# A nanobody against a Bacteroidota helix-turn-helix protein

The nanobody covered a largely helical surface on its target, a helix-turn-helix protein from Bacteroidota. Two stretches of the target chain formed this surface, presenting aromatic, aliphatic and charged side chains. No binding measurements were used here, and every structure and outcome was predicted.

Target sequence: MANFGYYIKIEREKREWTQTEFGAKIGINTSAISRIENGNQYFSKSKLKKLADLFQTDIQTVTDLFFADKFARESFKYKCSDTVFKVAEETAIYIKNGNSIQR

Starting nanobody: QVQLQESGGGLVQAGGSLRLSCAASGSISSLDIIGWYRQAPGKQREFVAISVFGLLSYAGSVKGRFTISRDNAKNTVYLQMNSLEPEDTAVYYCNVAINRKVYWGQGTQVTVSA

Here is the predicted structure of the unmutated complex.
């Protein structure tokens, strides 16, 4: 239910766009749109800005939805333990606070 | 299968506030996609606000002035509209996506006079 493809499908349908019309707007062929909406292919990270512009919504919201979906699906696919997201959160805090390695 | 009814529209002077309500005939959960759209005369329907799995987003023209919220116990979605401007004049529609289907209300008129 909470996958990024479902979000894309719903917002496309609200605008009464066909998959072909939407694909033309975002630069993705129709068969790829179908696979993305059904959860069989990830959306392209490089197109997140254009998607947010097309849906007239905040880029941060679209980005958060994209990565939340990817993290959940990858963790399931690779059978991560129940603690993976706790460790990821702590790691993210460490990166933000101890950012001496990033330039 | 799910019916939505908007209320709370009307005539208001610029700078005023209105709260729109959208009552659903079925249950709304935090995992549903909930939104508000509006359509001014002679224009295409445009996005106003969305709640997607608890994440909120707003059109740039209303950010800071409008707030989407919900009361799941009452199966009701709200749009609080502050600092209204004449350009906000439109028919406002709520929508929800439940079980992979989008449902729309019939709309409520908001008119903002100078």
């Amino acid at each position: 239910m909470a996958n990024f493809g479902y979000y894309i499908k719903i917002e496309r349908e609200k605008r009464e766009w066909t998959q072909t019309e939407f694909g033309a707007k975002i630069g993705i062929n129709t068969s790829a749109i179908s696979r993305i909406e059904n959860g069989n292919q990830y959306f392209s990270k490089s197109k997140l800005k254009k998607l947010a512009d097309l849906f007239q919504t905040d880029i941060q919201t679209v980005t958060d939805l994209f990565f939340a979906d990817k993290f959940a699906r990858e963790s399931f696919k690779y059978k991560c333990s129940d603690t993976v997201f706790k460790v990821a959160e702590e790691t993210a805090i460490y990166i933000k606070n101890g950012n001496s390695i990033q330039r | 299968q799910v019916q939505l009814q908007e209320s709370g529209g009307g005539l208001v002077q610029a700078g005023g506030s209105l709260r729109l309500s959208c009552a659903a005939s079925g249950s709304i959960s935090s995992l549903d996609i909930i939104g508000w759209y509006r359509q001014a005369p002679g224009k295409q329907r445009e996005f106003v606000a969305i709640s997607v799995f608890g994440l909120l987003s707003y059109a740039g023209s209303v950010k800071g002035r409008f707030t989407i919220s919900r009361d799941n116990a009452k199966n009701t979605v709200y749009l609080q509209m502050n600092s209204l401007e004449p350009e906000d004049t439109a028919v406002y529609y709520c929508n929800v996506a439940i079980n992979r289907k989008v449902y729309w209300g019939q709309g409520t008129q908001v008119t903002v006079s100078a």

Numbering runs sequentially along each chain, without an antibody scheme. Target residues are labelled as such, and all others belong to the binder. Each mutant was made from, and compared with, the best design up to that point, called the reference.

## CDR2 near the target's amino terminus

The change p.Phe53Gln replaced a CDR2 ring that lay against target Ala2, Tyr6 and Leu65. By the model's reckoning, this mutant was a far weaker binder than the reference. It could not be placed reliably on the target, so its contacts were unknown. A polar amide was probably a poor substitute for a ring in these hydrophobic surroundings.

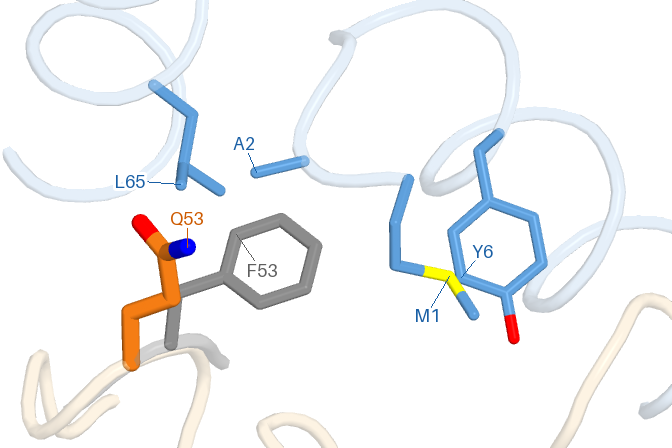
The p.Phe53Gln change laid onto the reference pose, with the old side chain gray, the new one orange, and target Met1, Ala2, Tyr6 and Leu65 blue. Only one of the repeated predictions is pictured each time, with dashes for its possible hydrogen bonds; the text counts only contacts that most of the models share.

## CDR3 over target Ile10 and Lys14

In p.Asn95Asp, a carboxylate replaced a CDR3 amide that touched and hydrogen-bonded to target Lys14. Bearing this substitution, the binder was predicted to bind more strongly, and it became the reference. Asp95 stayed against the lysine and now formed a salt bridge, suggesting a benefit from complementary charge without added bulk. Elsewhere, Phe53 reached target Asn3 and Arg100 reached target Lys9, while Ser57 lost a hydrogen bond to the backbone of target Asp58.

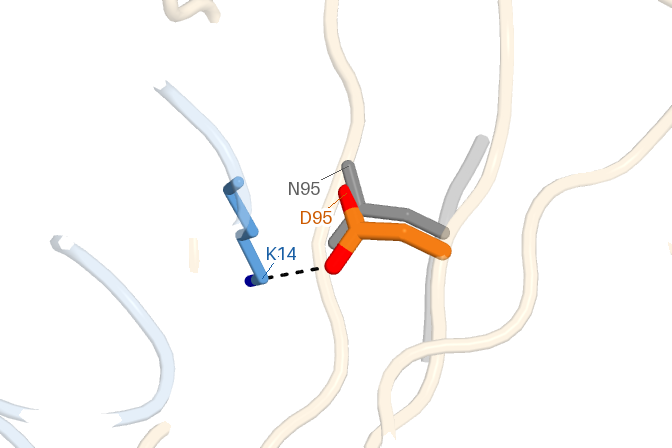
The p.Asn95Asp change beside target Lys14.

The change p.Ala97Ile enlarged a small CDR3 residue resting on target Ile10. Predicted affinity was severely compromised. No dependable binding arrangement emerged, possibly because a space suited to a methyl group could not hold a branched chain.

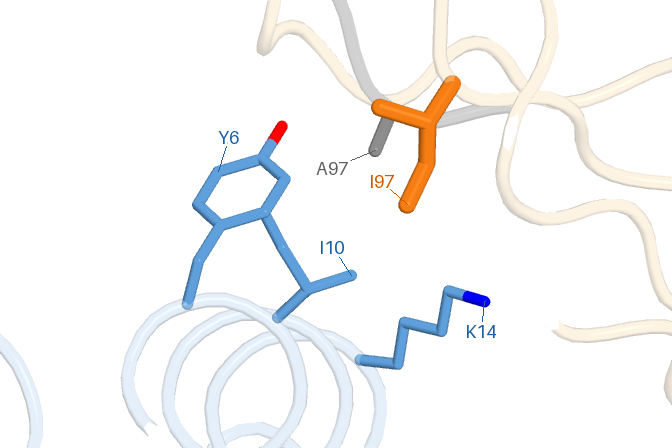
The p.Ala97Ile change with target Tyr6, Ile10 and Lys14.

The mutant p.Ala97Gln + p.Arg100Leu altered the same alanine and a CDR3 arginine that lay on target Tyr6 and Lys9 and hydrogen-bonded to the backbone of target Glu37. In the model, it engaged the target far less tightly than the reference did. Its position on the target was uncertain. Crowding at position 97 would fit both larger replacements, although losing the arginine may also have mattered.

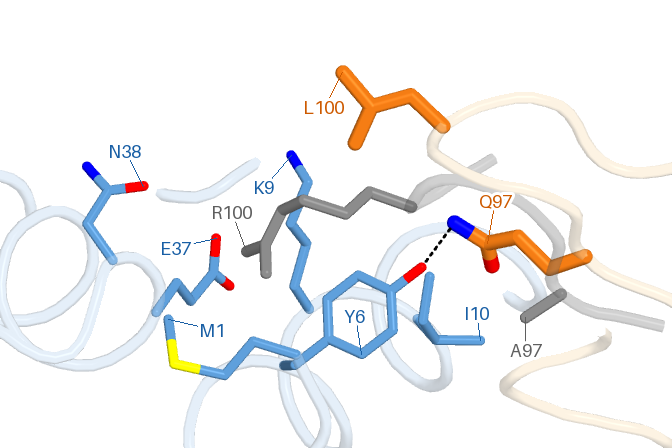
The p.Ala97Gln + p.Arg100Leu changes near target Tyr6, Lys9, Ile10 and Glu37.

## CDR2 and neighbouring positions

The pair p.Gly35Asn + p.Leu55Val changed a CDR1 glycine that grazed target Lys14 and a CDR2 leucine seated on target Leu65. The model rated this mutant a much weaker binder than the reference. Without a trustworthy pose, crowding at position 35 could not be distinguished from lost hydrophobic reach at position 55.

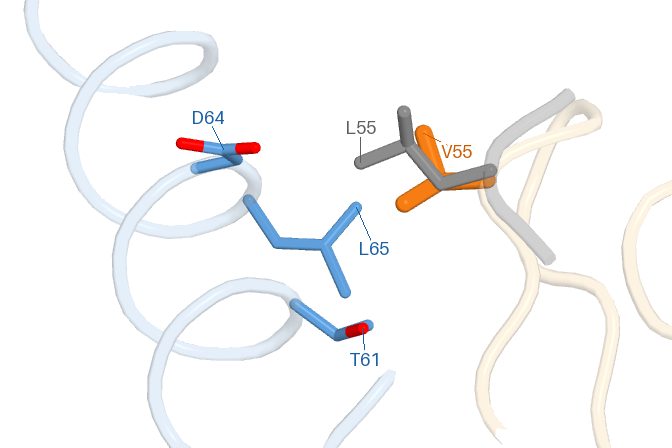
The p.Leu55Val change laid onto the reference pose, with target Thr61, Asp64 and Leu65.

In p.Ser57Ala + p.Ile98Arg, the CDR2 serine had hydrogen-bonded to target Thr57 and Asp58 and touched target Thr61, whereas the CDR3 isoleucine only brushed target Tyr6. With these substitutions, predicted binding strength was about unchanged, and the reference stood. Ala57 kept only the contact with target Thr61, and Arg98 remained peripheral. Val52 lost target Tyr7, but Leu55 gained target Thr61 and Asp64, and the Leu56 backbone bonded to target Thr61, so gains may have offset losses.

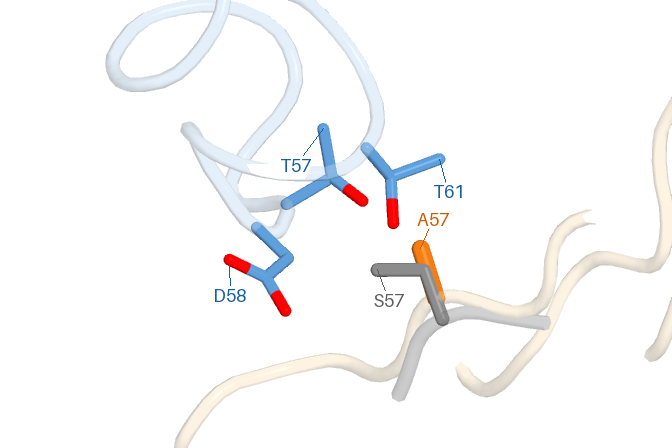
The p.Ser57Ala change with target Thr57, Asp58 and Thr61.

The CDR2 pair p.Val52Ile + p.Leu56Glu replaced a valine nestled against target Tyr7 and Leu65 and a leucine that scarcely met target Thr61. Computed affinity was compromised. Both new residues kept their predecessors' contacts. Ser57 traded its bond to target Thr57 for one to the backbone of target Asp58, Tyr37 lost its bond to target Arg15, and Arg100 left target Lys9. Either extra bulk or new charge may have shifted the fit.

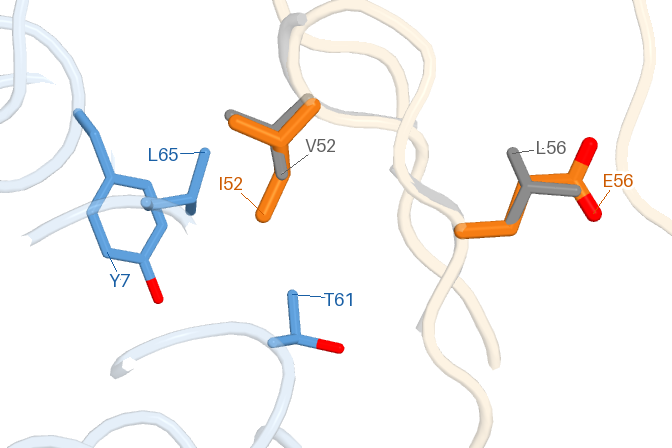
The p.Val52Ile + p.Leu56Glu changes with target Tyr7, Thr61 and Leu65.

## Around target Glu11, Lys14 and Asp58

The mutant p.Gly35Gln + p.Asp95Phe replaced the glycine skirting target Lys14 and the aspartate paired with that lysine. It was predicted to engage the target far less tightly than the reference. Gln35 hydrogen-bonded to target Glu11 and Lys14, and Phe95 lay against the lysine, but the salt bridge was gone. Tyr37 switched a hydrogen bond from target Arg15 to target Lys14, while Phe47 and Ile50 lost target Gln56 and Glu11, respectively. The new bonds apparently could not repay the lost charge pairing and disturbed packing.

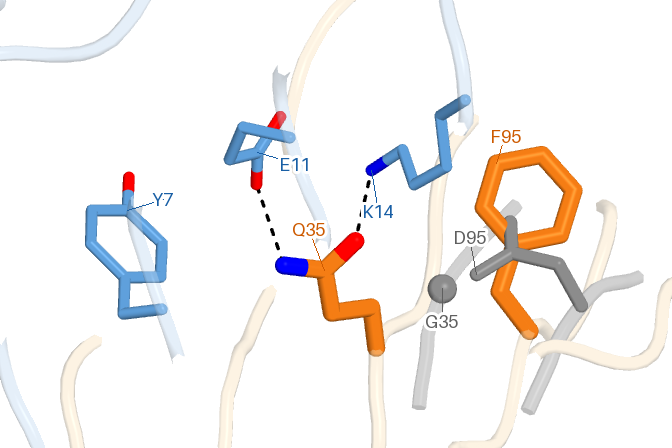
The p.Gly35Gln + p.Asp95Phe changes with target Tyr7, Glu11 and Lys14.

With p.Ile50Lys + p.Ser57Arg, positive charges replaced a CDR2 isoleucine lying on target Glu11 and the serine bonded to target Thr57 and Asp58. By the model's estimate, this was a far weaker binder than the reference. Lys50 formed a salt bridge with target Glu11, and Arg57 another with target Asp58. However, framework Tyr37 lost its bonds to target Glu11 and Arg15, and Phe47 left target Gln56. The long side chains may have found their partners at the expense of the framework's fit.

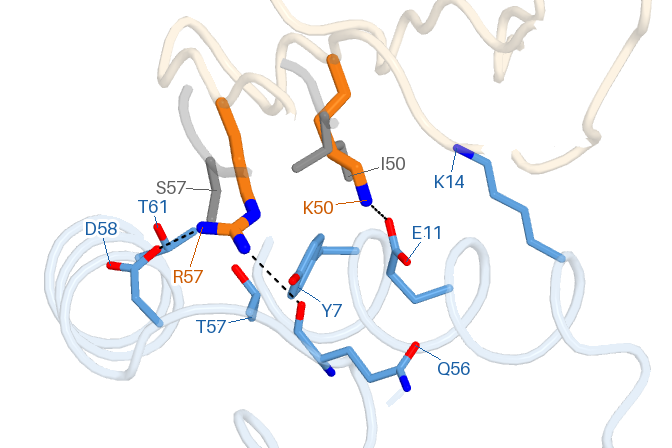
The p.Ile50Lys + p.Ser57Arg changes near target Glu11, Gln56, Thr57 and Asp58.

## Along the target helix from Tyr6 to Lys14

The pair p.Leu56Thr + p.Val102Leu changed the leucine at the fringe of target Thr61 and a CDR3 valine resting on target Ile10 and Lys14. Bearing both, the binder was predicted to bind more strongly, and it became the reference, with Asp95 retained. The Thr56 backbone hydrogen-bonded to target Thr61, and Leu102 added target Glu13 to the valine's contacts. Among other shifts, Ala97 gained target Tyr6 and Tyr37 lost its bond to target Glu11. Broader coverage of the helix or better seating of CDR2 could explain the gain, but neither change was tested alone.

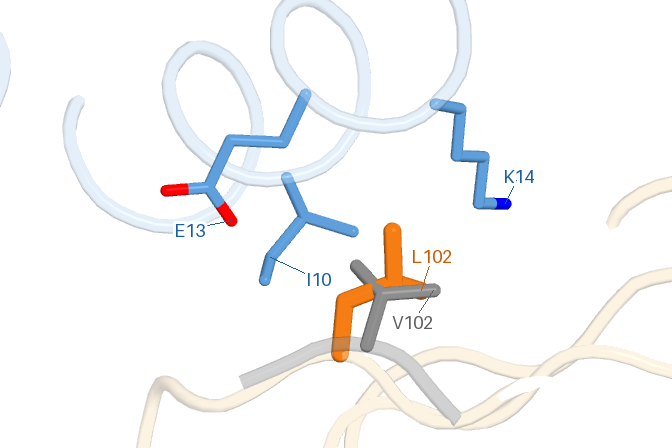
The p.Val102Leu change with target Ile10, Glu13 and Lys14.

In p.Val52Ile + p.Arg100Ser, the valine had touched target Tyr7 and Leu65, while the arginine lay on target Tyr6 and bonded through its own backbone to target Tyr6 and Lys9. Modelled affinity was reduced. Ile52 kept the valine's partners, and Ser100 retained target Tyr6 but lost target Lys9. Ile33 also left target Tyr6, and framework bonds to target Lys14 and Arg15 disappeared, suggesting a wider loosening that either change could have caused.

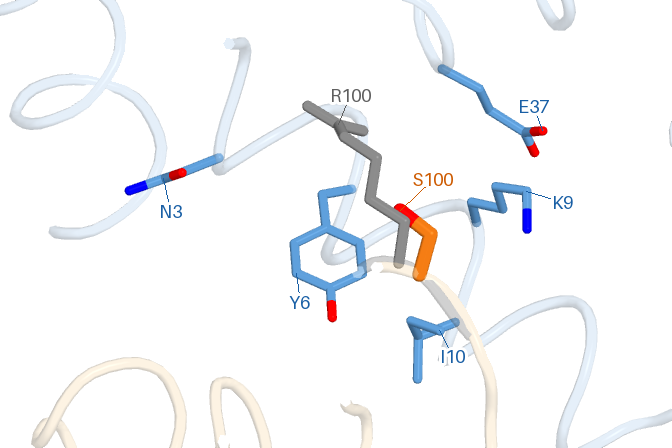
The p.Arg100Ser change near target Tyr6, Lys9, Ile10 and Glu37.

## CDR1 and target Tyr6

The change p.Ile28Val shortened a CDR1 residue with no persistent target contact. In the model, this mutant engaged the target about as tightly as the reference, which was kept. Valine likewise stayed clear of the target, probably explaining the indifference.

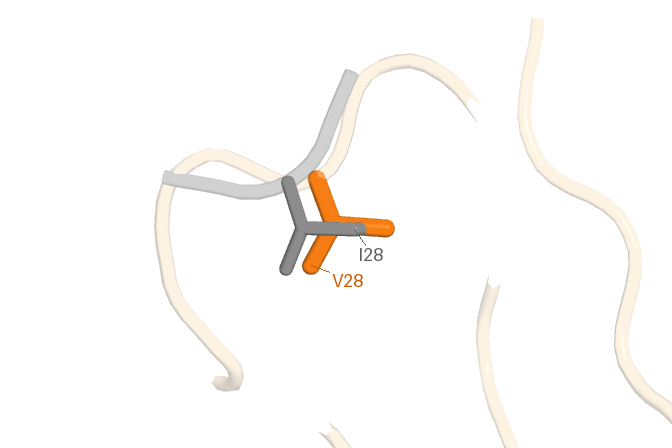
The p.Ile28Val change, with no target residue near enough to draw.

The change p.Asp32Gly removed a CDR1 side chain that touched and hydrogen-bonded to target Tyr6. By the model's reckoning, the mutant was a weaker binder than the reference. Gly32 made no lasting contact, and the Arg100 backbone lost its bond to target Lys9. The aspartate probably helped hold the tyrosine, whose hydroxyl is a natural partner for a carboxylate.

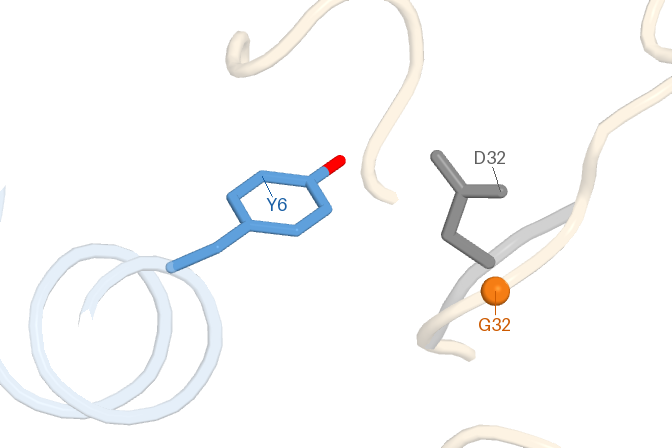
The p.Asp32Gly change beside target Tyr6.

The mutant p.Asp32Gly + p.Val52Ile removed that same partner of target Tyr6 and enlarged the valine against target Tyr7 and Leu65. Carrying both, the binder was expected to bind less strongly than the reference. Gly32 again lacked a stable contact, Ile52 found no new partner, and framework Arg45 lost its bond to the backbone of target Lys14. Losing the aspartate may have been explanation enough.

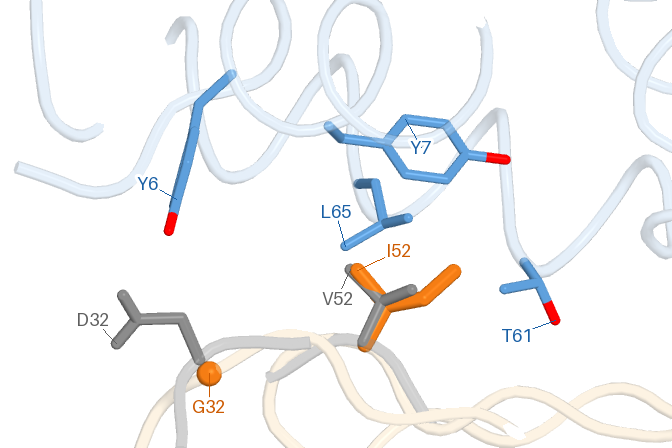
The p.Asp32Gly + p.Val52Ile changes with target Tyr6, Tyr7, Thr61 and Leu65.

The pair p.Asp32Thr + p.Leu102Phe replaced the aspartate on target Tyr6 and the leucine spanning target Ile10, Glu13 and Lys14. Predicted affinity was compromised. Thr32 did not hold the tyrosine, and both Phe102 and Ile33 lost target Ile10. CDR2 gained some packing, but Ala97 and the Arg100 backbone lost contacts with target Tyr6. Either change may have unsettled the fit along this helix.

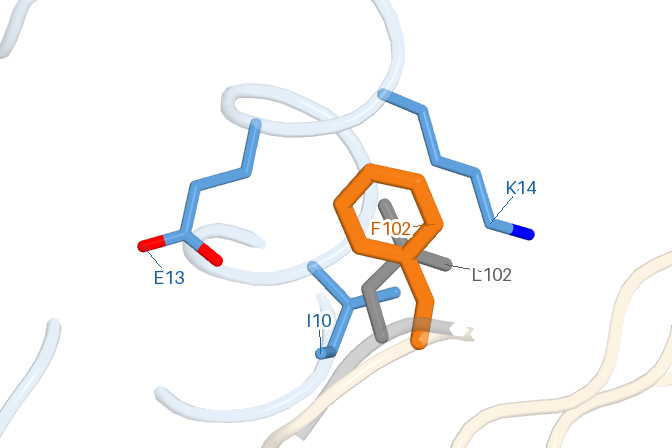
The p.Leu102Phe change with target Ile10, Glu13 and Lys14.

## Beside target Asp64 and Leu65

In p.Leu55Tyr + p.Ile98Trp, aromatic residues replaced the leucine against target Asp64 and Leu65 and the isoleucine brushing target Tyr6. The mutant was computed to engage the target about as tightly as the reference and was not carried forward. Tyr55 kept the leucine's contacts, reached target Thr61 and hydrogen-bonded to target Asp64, while the Trp98 backbone bonded to target Tyr6. Thr56 lost its backbone bond to target Thr61, perhaps cancelling these gains.

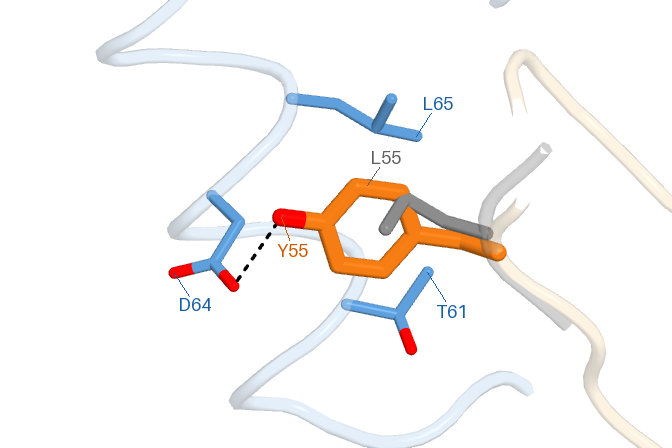
The p.Leu55Tyr change with target Thr61, Asp64 and Leu65.

## The whole interface

The best design carried p.Leu56Thr + p.Asn95Asp + p.Val102Leu. It was predicted to bind far better than the starting nanobody, although its interface was modelled with only moderate confidence.

Final nanobody: QVQLQESGGGLVQAGGSLRLSCAASGSISSLDIIGWYRQAPGKQREFVAISVFGLTSYAGSVKGRFTISRDNAKNTVYLQMNSLEPEDTAVYYCDVAINRKLYWGQGTQVTVSA

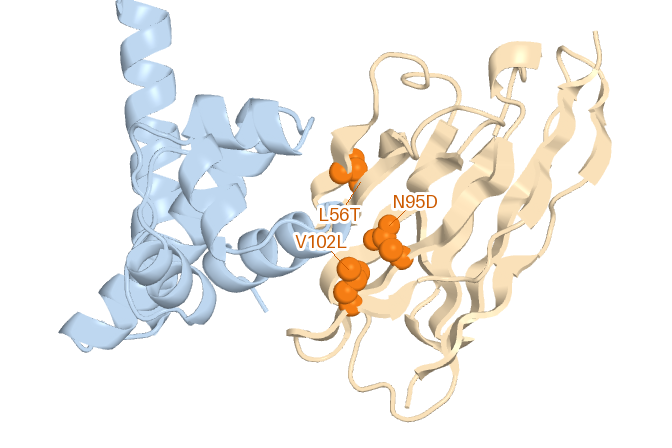
The final complex, with the target pale blue, the binder pale orange, and side chains differing from the start as orange spheres.

The predictions favored a binder fitted closely to the target helix from Tyr6 to Arg15. The clearest preferences were aspartate at 95 for target Lys14, aspartate at 32 for target Tyr6, a small alanine at 97 over target Ile10, and phenylalanine over glutamine at 53. An aliphatic leucine at 102 and threonine at 56 were favored as a pair. Hydrophobic Ile33, Ile50, Val52 and Leu55, with framework Tyr37, Arg45, Phe47 and Trp104, supplied supporting contacts, while positions 28, 55, 57 and 98 tolerated some variation.

The predictions argued against enlarging position 97 or removing either aspartate. Mutants that enlarged Gly35 or Val52, replaced Arg100, or put long positive side chains at 50 and 57 also fared worse, though those changes were only tested in combination. New salt bridges and hydrogen bonds were not enough to improve predicted binding when established framework contacts gave way around them.